Mutating a nanobody against Streptococcus pyogenes spyM18_1659

The target is UPF0398 protein spyM18_1659 from Streptococcus pyogenes serotype M18: MTAILITGYRSFEIGIFDHKDPRVSIIKQAIRKDLIGYLENGVDWFIFTGNLGFEQWALEVANELKEEYPLQIATIFLFETHGDKWNEKNQEVLSQFKAVDFVKYYFPNYEQPTQFSQYYQFLLEKTEGAYVFYDTENETNLKYFLKKAKDMPHYQLLLLTFDRLNDMSQS

The starting nanobody, numbered sequentially rather than by an antibody scheme, is: QLQLVESGGGLVQAGGSMRLSCAASGFSNIVLMGWHRQAPGKQRELVAKIAGLFDDYDDSVKGRFTISRDNTKNTVYLQMNSLKVEDTAVYYCAAETRSGSTTTDYWGQGTQVTVSS

Co-folded model of the target and the binder:
């Protein structure tokens, strides 16, 4: 059993506010290529954290690929309270992350900052690698997760970057 | 013929231990297995579930119960330690299978666990 963590930018972090933004289609094309590459190399689990944006688009592609590949999907939420205050439109996306093959809530609620590092350590220990939409040209808190992943021996990290998306849009 | 066969239930004193087993036969594509329980006058509730290397527990049993699976035998176990009277219930094995995009749930007949004070 081989599991890959899938995470990345939230839509607002890259200036995407509408699902019909033409960049979404280009991003989903990249996702499809990369996820097929994983599946053809024996990956059988994709793991999400339940965030809007990249993870939402990747989940849509993964659900389509489940019809063709022996793929299972899990969402491991940090808190049971994740998304409780989201608006109605975003609650619909949250329900998609809950309608996967396995759902776990790591903590009931926020109590202290160490919960974040414990959660990320759990994700890194339960996965063989991560597929992350991130570019050093647009830094977010993902840089802390990526630094931790890069320090792990044998952890397979694949970044989707703006350069890769530009190359795909030019061809 | 698809079957889930539970075993291991019975009477145990509070503070004791018990191990439940559930053998799945005839299944070709089990994606998740788990244990549920139903106490008298209560709704059936999830106790523990396992899928691949991932497991999860109801808060009331965390640290006391451990779910595990032997994939070579299609058997799931529930190790129950530090049992309390409140753990008294009928325990049901459950399995989910996938065929294409469709998932199907199967249930065992249940086994009684009684914890005496």
């Amino acid at each position: 059993m081989t599991a890959i963590l899938i995470t990345g930018y939230r839509s607002f972090e890259i200036g995407i506010f509408d699902h019909k933004d033409p960049r979404v289609s280009i991003i989903k094309q990249a996702i499809r290529k990369d996820l097929i590459g994983y599946l053809e190399n024996g990956v059988d689990w994709f793991i999400f954290t339940g965030n809007l944006g990249f993870e939402q688009w990747a989940l849509e592609v993964a659900n389509e690929l489940k019809e063709e590949y022996p793929l299972q999907i899990a969402t491991i939420f940090l808190f049971e309270t994740h998304g409780d205050k989201w608006n109605e439109k975003n609650q619909e996306v949250l329900s998609q992350f809950k309608a996967v093959d396995f759902v776990k809530y790591y903590f009931p609620n926020y109590e202290q900052p160490t919960q974040f590092s414990q959660y990320y350590q759990f994700l890194l220990e339960k996965t063989e690698g991560a597929y992350v939409f991130y570019d050093t040209e647009n830094e977010t808190n993902l840089k802390y997760f990526l630094k931790k992943a890069k320090d792990m021996p044998h952890y397979q990290l694949l970044l989707l970057t703006f350069d890769r998306l530009n190359d795909m849009s030019q061809s | 013929q698809l079957q889930l066969v539970e075993s291991g239930g019975g009477l145990v004193q509070a503070g004791g231990s018990m191990r439940l087993s559930c053998a799945a036969s005839g299944f070709s594509n089990i994606v998740l297995m788990g244990w549920h329980r139903q106490a008298p006058g209560k709704q059936r509730e999830l106790v523990a579930k396992i899928a691949g290397l991932f497991d999860d527990y109801d808060d009331s049993v965390k640290g006391r119960f451990t779910i595990s699976r032997d994939n070579t035998k299609n058997t799931v176990y529930l190790q129950m330690n530090s049992l309390k009277v409140e753990d008294t219930a009928v325990y049901y094995c459950a399995a989910e299978t996938r065929s294409g995009s469709t998932t199907t749930d199967y249930w065992g007949q249940g086994t009684q666990v009684t914890v005496s004070s």

All structures and binding effects here are computational predictions, with no experimental measurements behind them.

The first mutant is K49F+R98N, and its predicted affinity is far lower than that of the starting nanobody, which remains the template, meaning the best design so far. In the template, K49 in the CDR2 loop lies against target F102 and hydrogen-bonds to the backbone of target V103, while R98 in CDR3 forms a salt bridge with target D101. A phenylalanine side chain cannot donate that hydrogen bond, and asparagine has no charge. Either loss could matter, but the mutant cannot be placed reliably on the target.

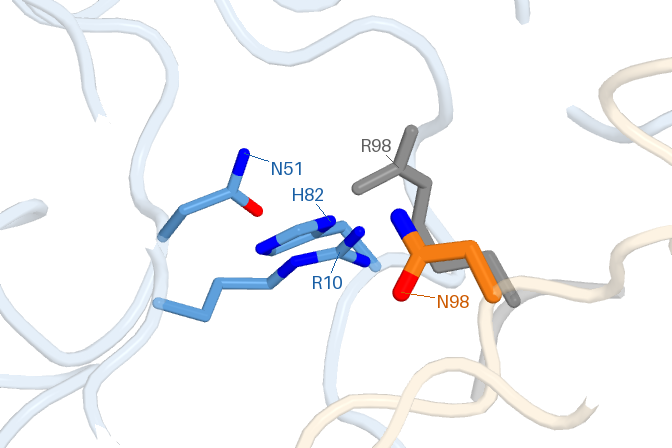
R98N near target R10, N51 and H82, with the template laid onto the mutant's pose, the old side chain gray, the new one orange and target residues blue. The close-ups each come from a single predicted structure, whose polar contacts are dashed; the description keeps to bonds found in a majority of the models.

With A51G+D55T+S101T, predicted affinity falls sharply, and the binding mode becomes uncertain. Template A51 nestles against target W45 and F102, D55 makes a backbone hydrogen bond to target K104, and S101 has no steady partner. Glycine removes a methyl group from that aromatic patch, and threonine replaces a charged side chain with a branched one that may alter the loop's shape.

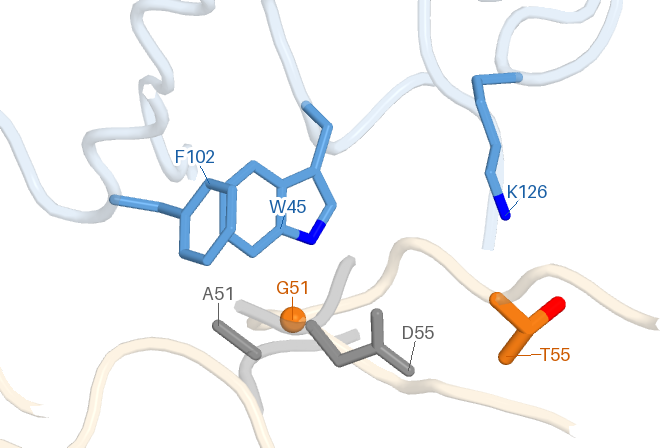
A51G and D55T with target W45, F102 and K126.

L32Y+F54V+R98K leaves predicted affinity about the same, so the template stays. In CDR1, Y32 rests on target F102, which leucine only grazed. In CDR2, V54 keeps target I76 and F102 and adds F122, but gives up W45, I47 and K126. K98 preserves the salt bridge to target D101. The whole nanobody shifts, gaining a salt bridge from its D55 to target K126 and losing the K49 hydrogen bond, among other exchanges that may roughly cancel.

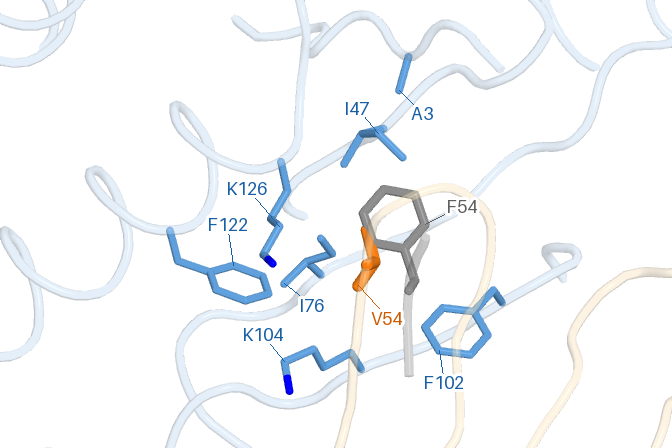
F54V among target A3, I47, I76, F102, K104, F122 and K126.

For V31S+G52S, predicted affinity is again essentially unchanged, and neither mutation is kept. S31 largely loses valine's contact with target Q72. S52 reaches target M1 and hydrogen-bonds to W45, both of which glycine hardly met. The nanobody's L32 also settles against target F102, and its L53 against target W45 and K126. There seems to be room for a small polar side chain at position 52.

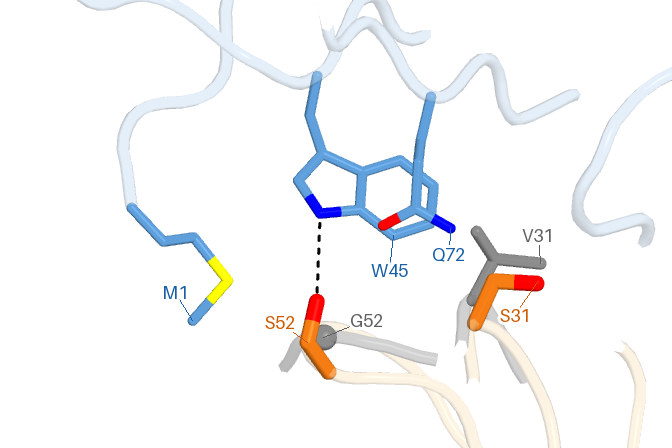
G52S and V31S beside target M1, W45 and Q72.

Next comes S28P+A51F+L53V, whose predicted affinity is much lower, with no dependable model of the complex. Template S28 makes no lasting contact, and L53 bonds to target K126 through its backbone. Since A51 already touches target W45 and F102, a phenyl ring there may not fit, although proline and valine could also distort their loops.

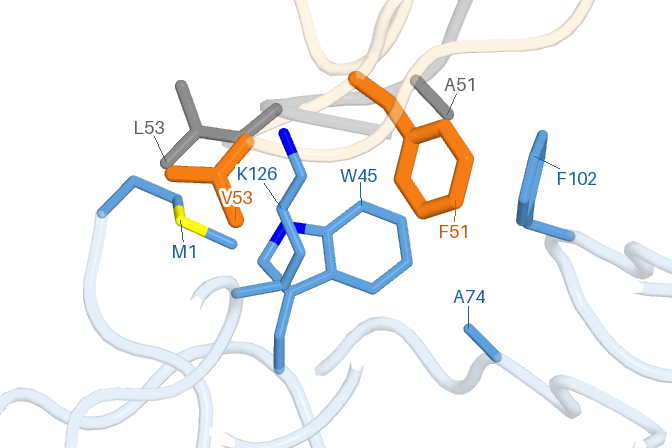
A51F and L53V with target M1, W45, A74, F102 and K126.

L32E+A51P lowers predicted affinity greatly and leaves the nanobody's placement unclear. Both positions sit by target F102 in the template. Glutamate would bring a charge to that hydrophobic surface, while proline restricts the CDR2 backbone and removes an amide hydrogen.

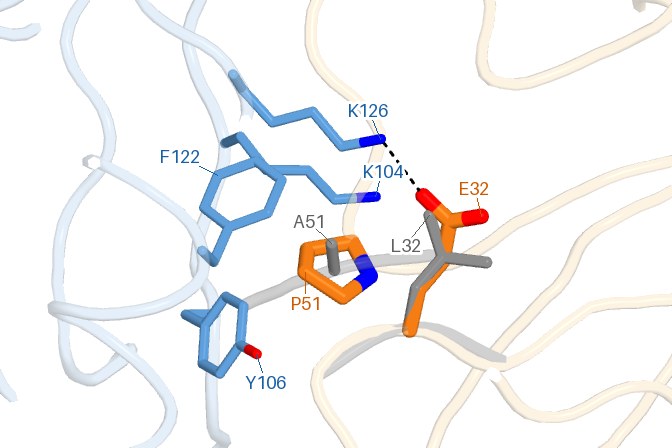
A51P and L32E near target K104, Y106, F122 and K126, with the template laid onto the mutant's pose.

With L53A+E96T, predicted affinity rises, and this mutant becomes the template. A53 keeps the backbone hydrogen bond to target K126, so the leucine side chain appears dispensable. Position 96 in CDR3 has no steady contact before or after. Elsewhere, L32 gains contact with target F102, and F54 loses target W45. These small changes do not clearly explain the gain or show which mutation is responsible.

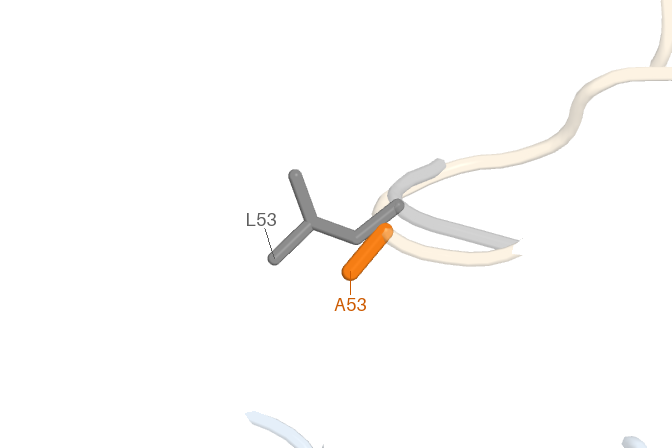
L53A, with no target residue close enough to be drawn.

L32F+A51F+D56Y has far lower predicted affinity than the new template. Its own contacts are too uncertain to read, but tyrosine cannot reproduce the salt bridge between D56 and target K104. The phenylalanines also add bulk around target F102, where L32 and A51 already make contact, so crowding is plausible too.

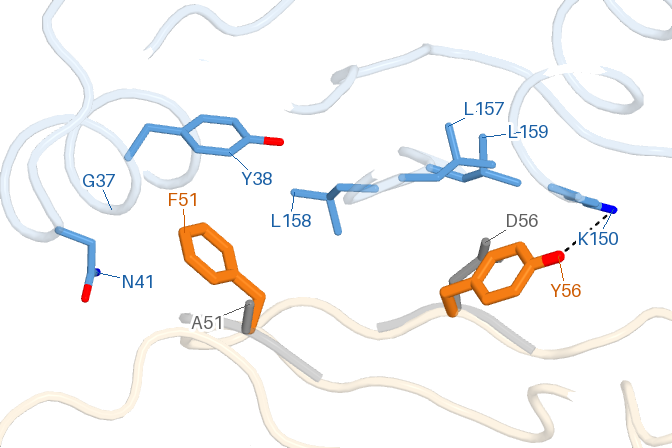
D56Y and A51F near target G37, Y38, N41 and L157, with the template laid onto the mutant's pose.

In A51P+D105R, predicted affinity falls steeply, and no convincing complex emerges. Template D105 has no regular contact with the target, whereas A51 meets target W45 and F102. Proline at 51 has now appeared in two large losses, making it the likelier cause, though reversing a CDR3 charge could act indirectly.

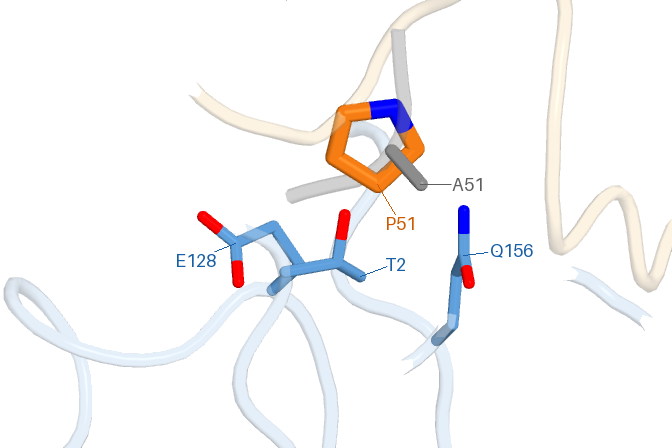
A51P near target T2, E128 and Q156, with the template laid onto the mutant's pose.

For A51W+D55E+R98E, predicted affinity is much lower and the binding mode is unresolved. In the template, R98 lies along target K66, hydrogen-bonds to the backbone of target L71 and pairs with target D101. Glutamate could not donate that bond and would be expected to repel D101. Meanwhile, tryptophan puts the largest side chain where alanine sufficed, and E55 lengthens a residue whose backbone bonds to target K104.

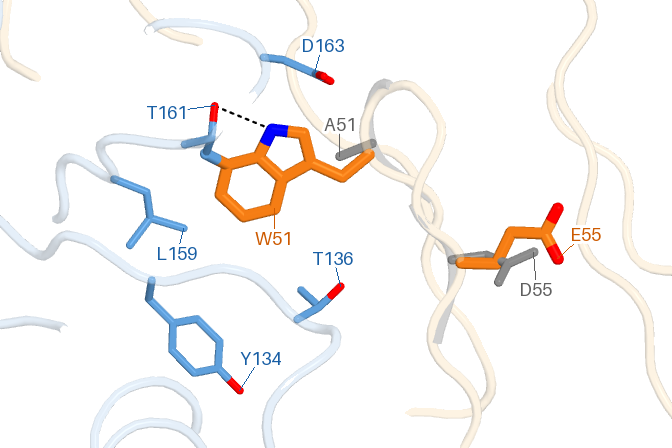
A51W and D55E near target Y134, T136, L159, T161 and D163, with the template laid onto the mutant's pose.

V31T+G52M+D56E brings a large fall in predicted affinity, without a trustworthy pose. Threonine adds polarity where V31 touches target Q72, and methionine needs space beside target M1 and W45 that glycine does not. Glutamate keeps the charge of D56, but its extra length may misalign the salt bridge to target K104.

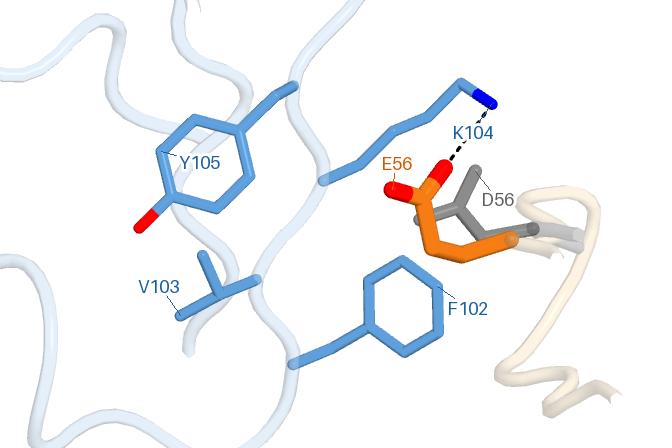
D56E with target F102, V103, K104 and Y105.

With K49D+G52F+F54Y, predicted affinity is far lower, and only the template's contacts are reliable enough to interpret. Aspartate reverses the charge of K49 and cannot replace its bond to target V103. F52 may crowd target W45. Y54 adds a hydroxyl where phenylalanine sits among target I47, I76 and F102, and burying such a group without a partner is usually costly.

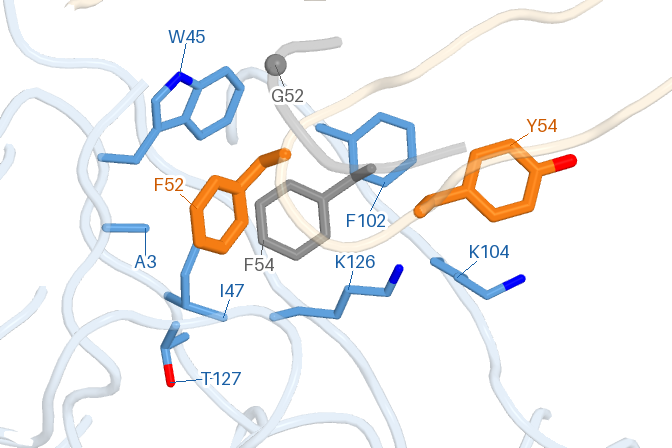
F54Y and G52F among target A3, W45, I47, F102, K104, K126 and T127.

A53S+T97V+D105E raises predicted affinity, and all three mutations join the template. S53 retains the backbone bond to target K126 and now touches target M1, as does the neighboring F54, while L32 loses its contact with target F102. Positions 97 and 105 make no steady contact in either form. Closer packing around target M1 may help, but so might an indirect effect on the shape of CDR3.

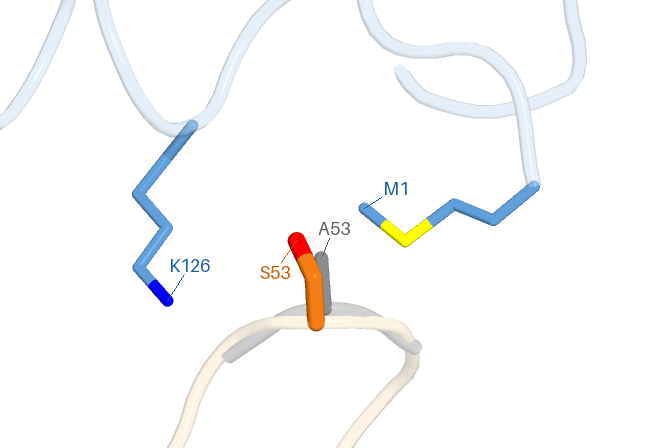
A53S beside target M1 and K126.

For A51G+S53P+S101T, predicted affinity is higher, making this the next template. G51 only skims target W45 and F102. P53 gives up the backbone hydrogen bond but rests against target M1 and K126, and F54 trades target M1 for A74. In CDR3, T101 leans on target E67, which serine scarcely reached, and R98 gains a hydrogen bond to the backbone of target K66.

A51G and S101T also appeared in the sharp loss that included D55T. That casts suspicion on D55T, but the rest of the nanobody differs too, and flexible glycine may suit position 51 only when a nearby proline stiffens the loop.

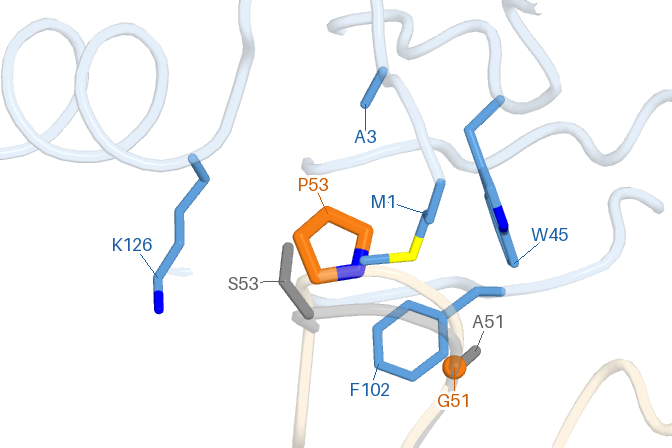
S53P and A51G with target M1, A3, W45, F102 and K126.

With V31Y+G52L+R98L, predicted affinity falls a long way, and the pose is in doubt. Template V31 now fits against target W45, Q72 and D101, which may leave little room for tyrosine, and leucine again enlarges position 52. R98 now hydrogen-bonds to the target backbone at K66, Y69 and L71, something a hydrocarbon side chain cannot do.

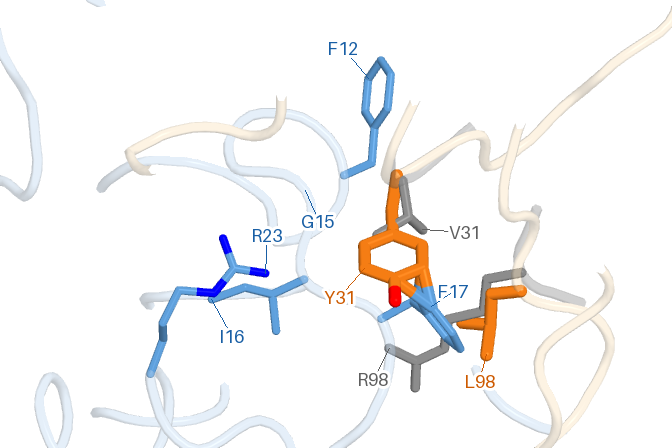
V31Y and R98L near target F12, G15, I16, F17 and R23, with the template laid onto the mutant's pose.

K49L+R98W+T101E gives much lower predicted affinity, and here the new contacts can be read. L49 still touches target F102 but loses the hydrogen bond to V103. W98 lies against target Y69 and P70 in place of arginine's bonds to the backbone. E101 no longer meets target E67, perhaps because like charges repel. In addition, L32 gains target W45 and P53 loses target M1. Hydrophobic contact appears to be a poor substitute for the lost hydrogen bonds.

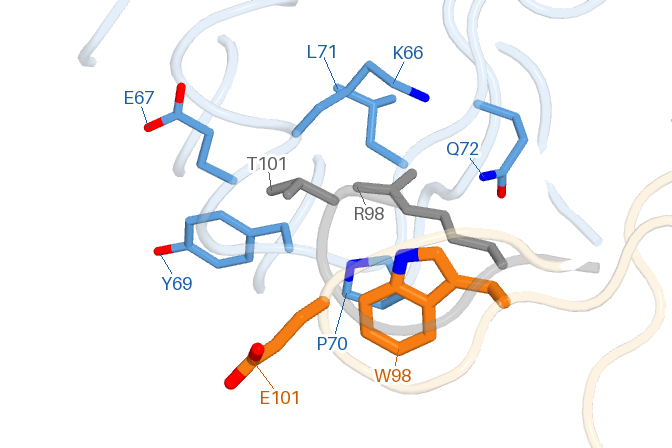
R98W and T101E with target K66, E67, Y69, P70, L71 and Q72.

In L32R+G52F+R98E, predicted affinity falls sharply, with no well-defined complex. Arginine puts a charge where template L32 once more contacts target F102. Phenylalanine adds bulk near target M1 and W45, and glutamate cannot donate hydrogen bonds to the target backbone as R98 does. Any of these could account for the loss.

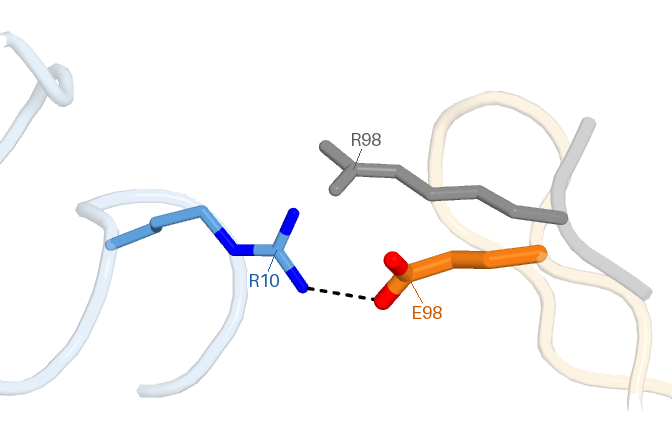
R98E near target R10, with the template laid onto the mutant's pose.

For K49F+P53I+D56E, predicted affinity is far lower and the modelled arrangement is unreliable. The mutations remove the lysine that bonds to target V103, replace the rigid proline beside target M1 and K126, and lengthen the acid paired with target K104. K49F and D56E each featured in an earlier loss, though neither is tested alone.

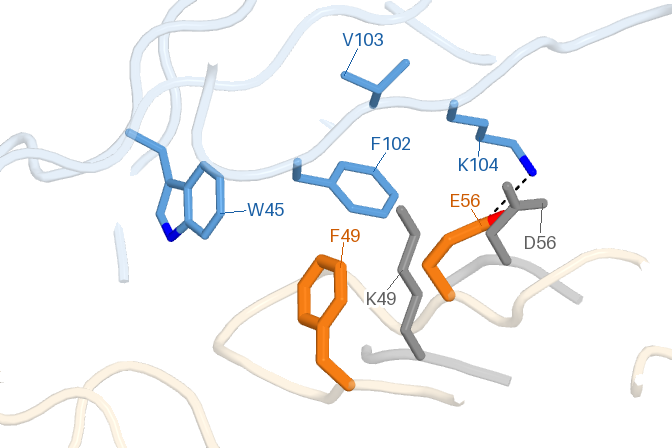
D56E and K49F with target W45, F102, V103 and K104.

The best design carries A51G+L53P+E96T+T97V+S101T+D105E, and its predicted affinity is far higher than that of the starting nanobody, with a confidently modelled interface. Its sequence is: QLQLVESGGGLVQAGGSMRLSCAASGFSNIVLMGWHRQAPGKQRELVAKIGGPFDDYDDSVKGRFTISRDNTKNTVYLQMNSLKVEDTAVYYCAATVRSGTTTTEYWGQGTQVTVSS

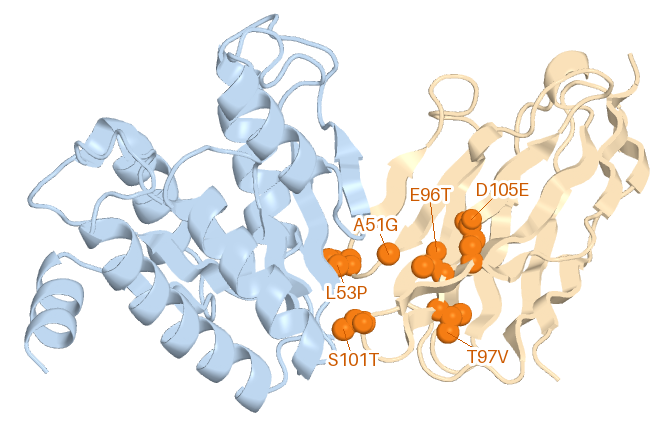
The final complex, with the target pale blue, the nanobody pale orange and side chains that differ from the start as orange spheres.

The predictions favor a binder that covers the target's hydrophobic surface around F102 with a compact CDR2. Nanobody F54 is central, contacting target I47, A74, I76, F102, F122 and K126, although valine is tolerated there in one shifted pose. The nonpolar V31 and L32 extend the coverage from CDR1. Small residues are favored at nanobody positions 51 and 52, and alanine, serine and proline at 53 each accompany a gain.

Around this core, the predictions favor specific polar partners on the nanobody: K49 for the backbone of target V103, D55 and D56 for target K104, and R98 for the target backbone at K66, Y69 and L71, with T101 against target E67. Lysine is the only replacement at 98 seen without a large loss.

Because the mutations always come in groups, the warnings are inferences. Predicted affinity is far lower in every mutant with an aromatic residue or proline at 51, a bulky residue at 52, a charge at 32, a replacement for K49 or D56, or no positive charge at 98, so these are the changes to avoid.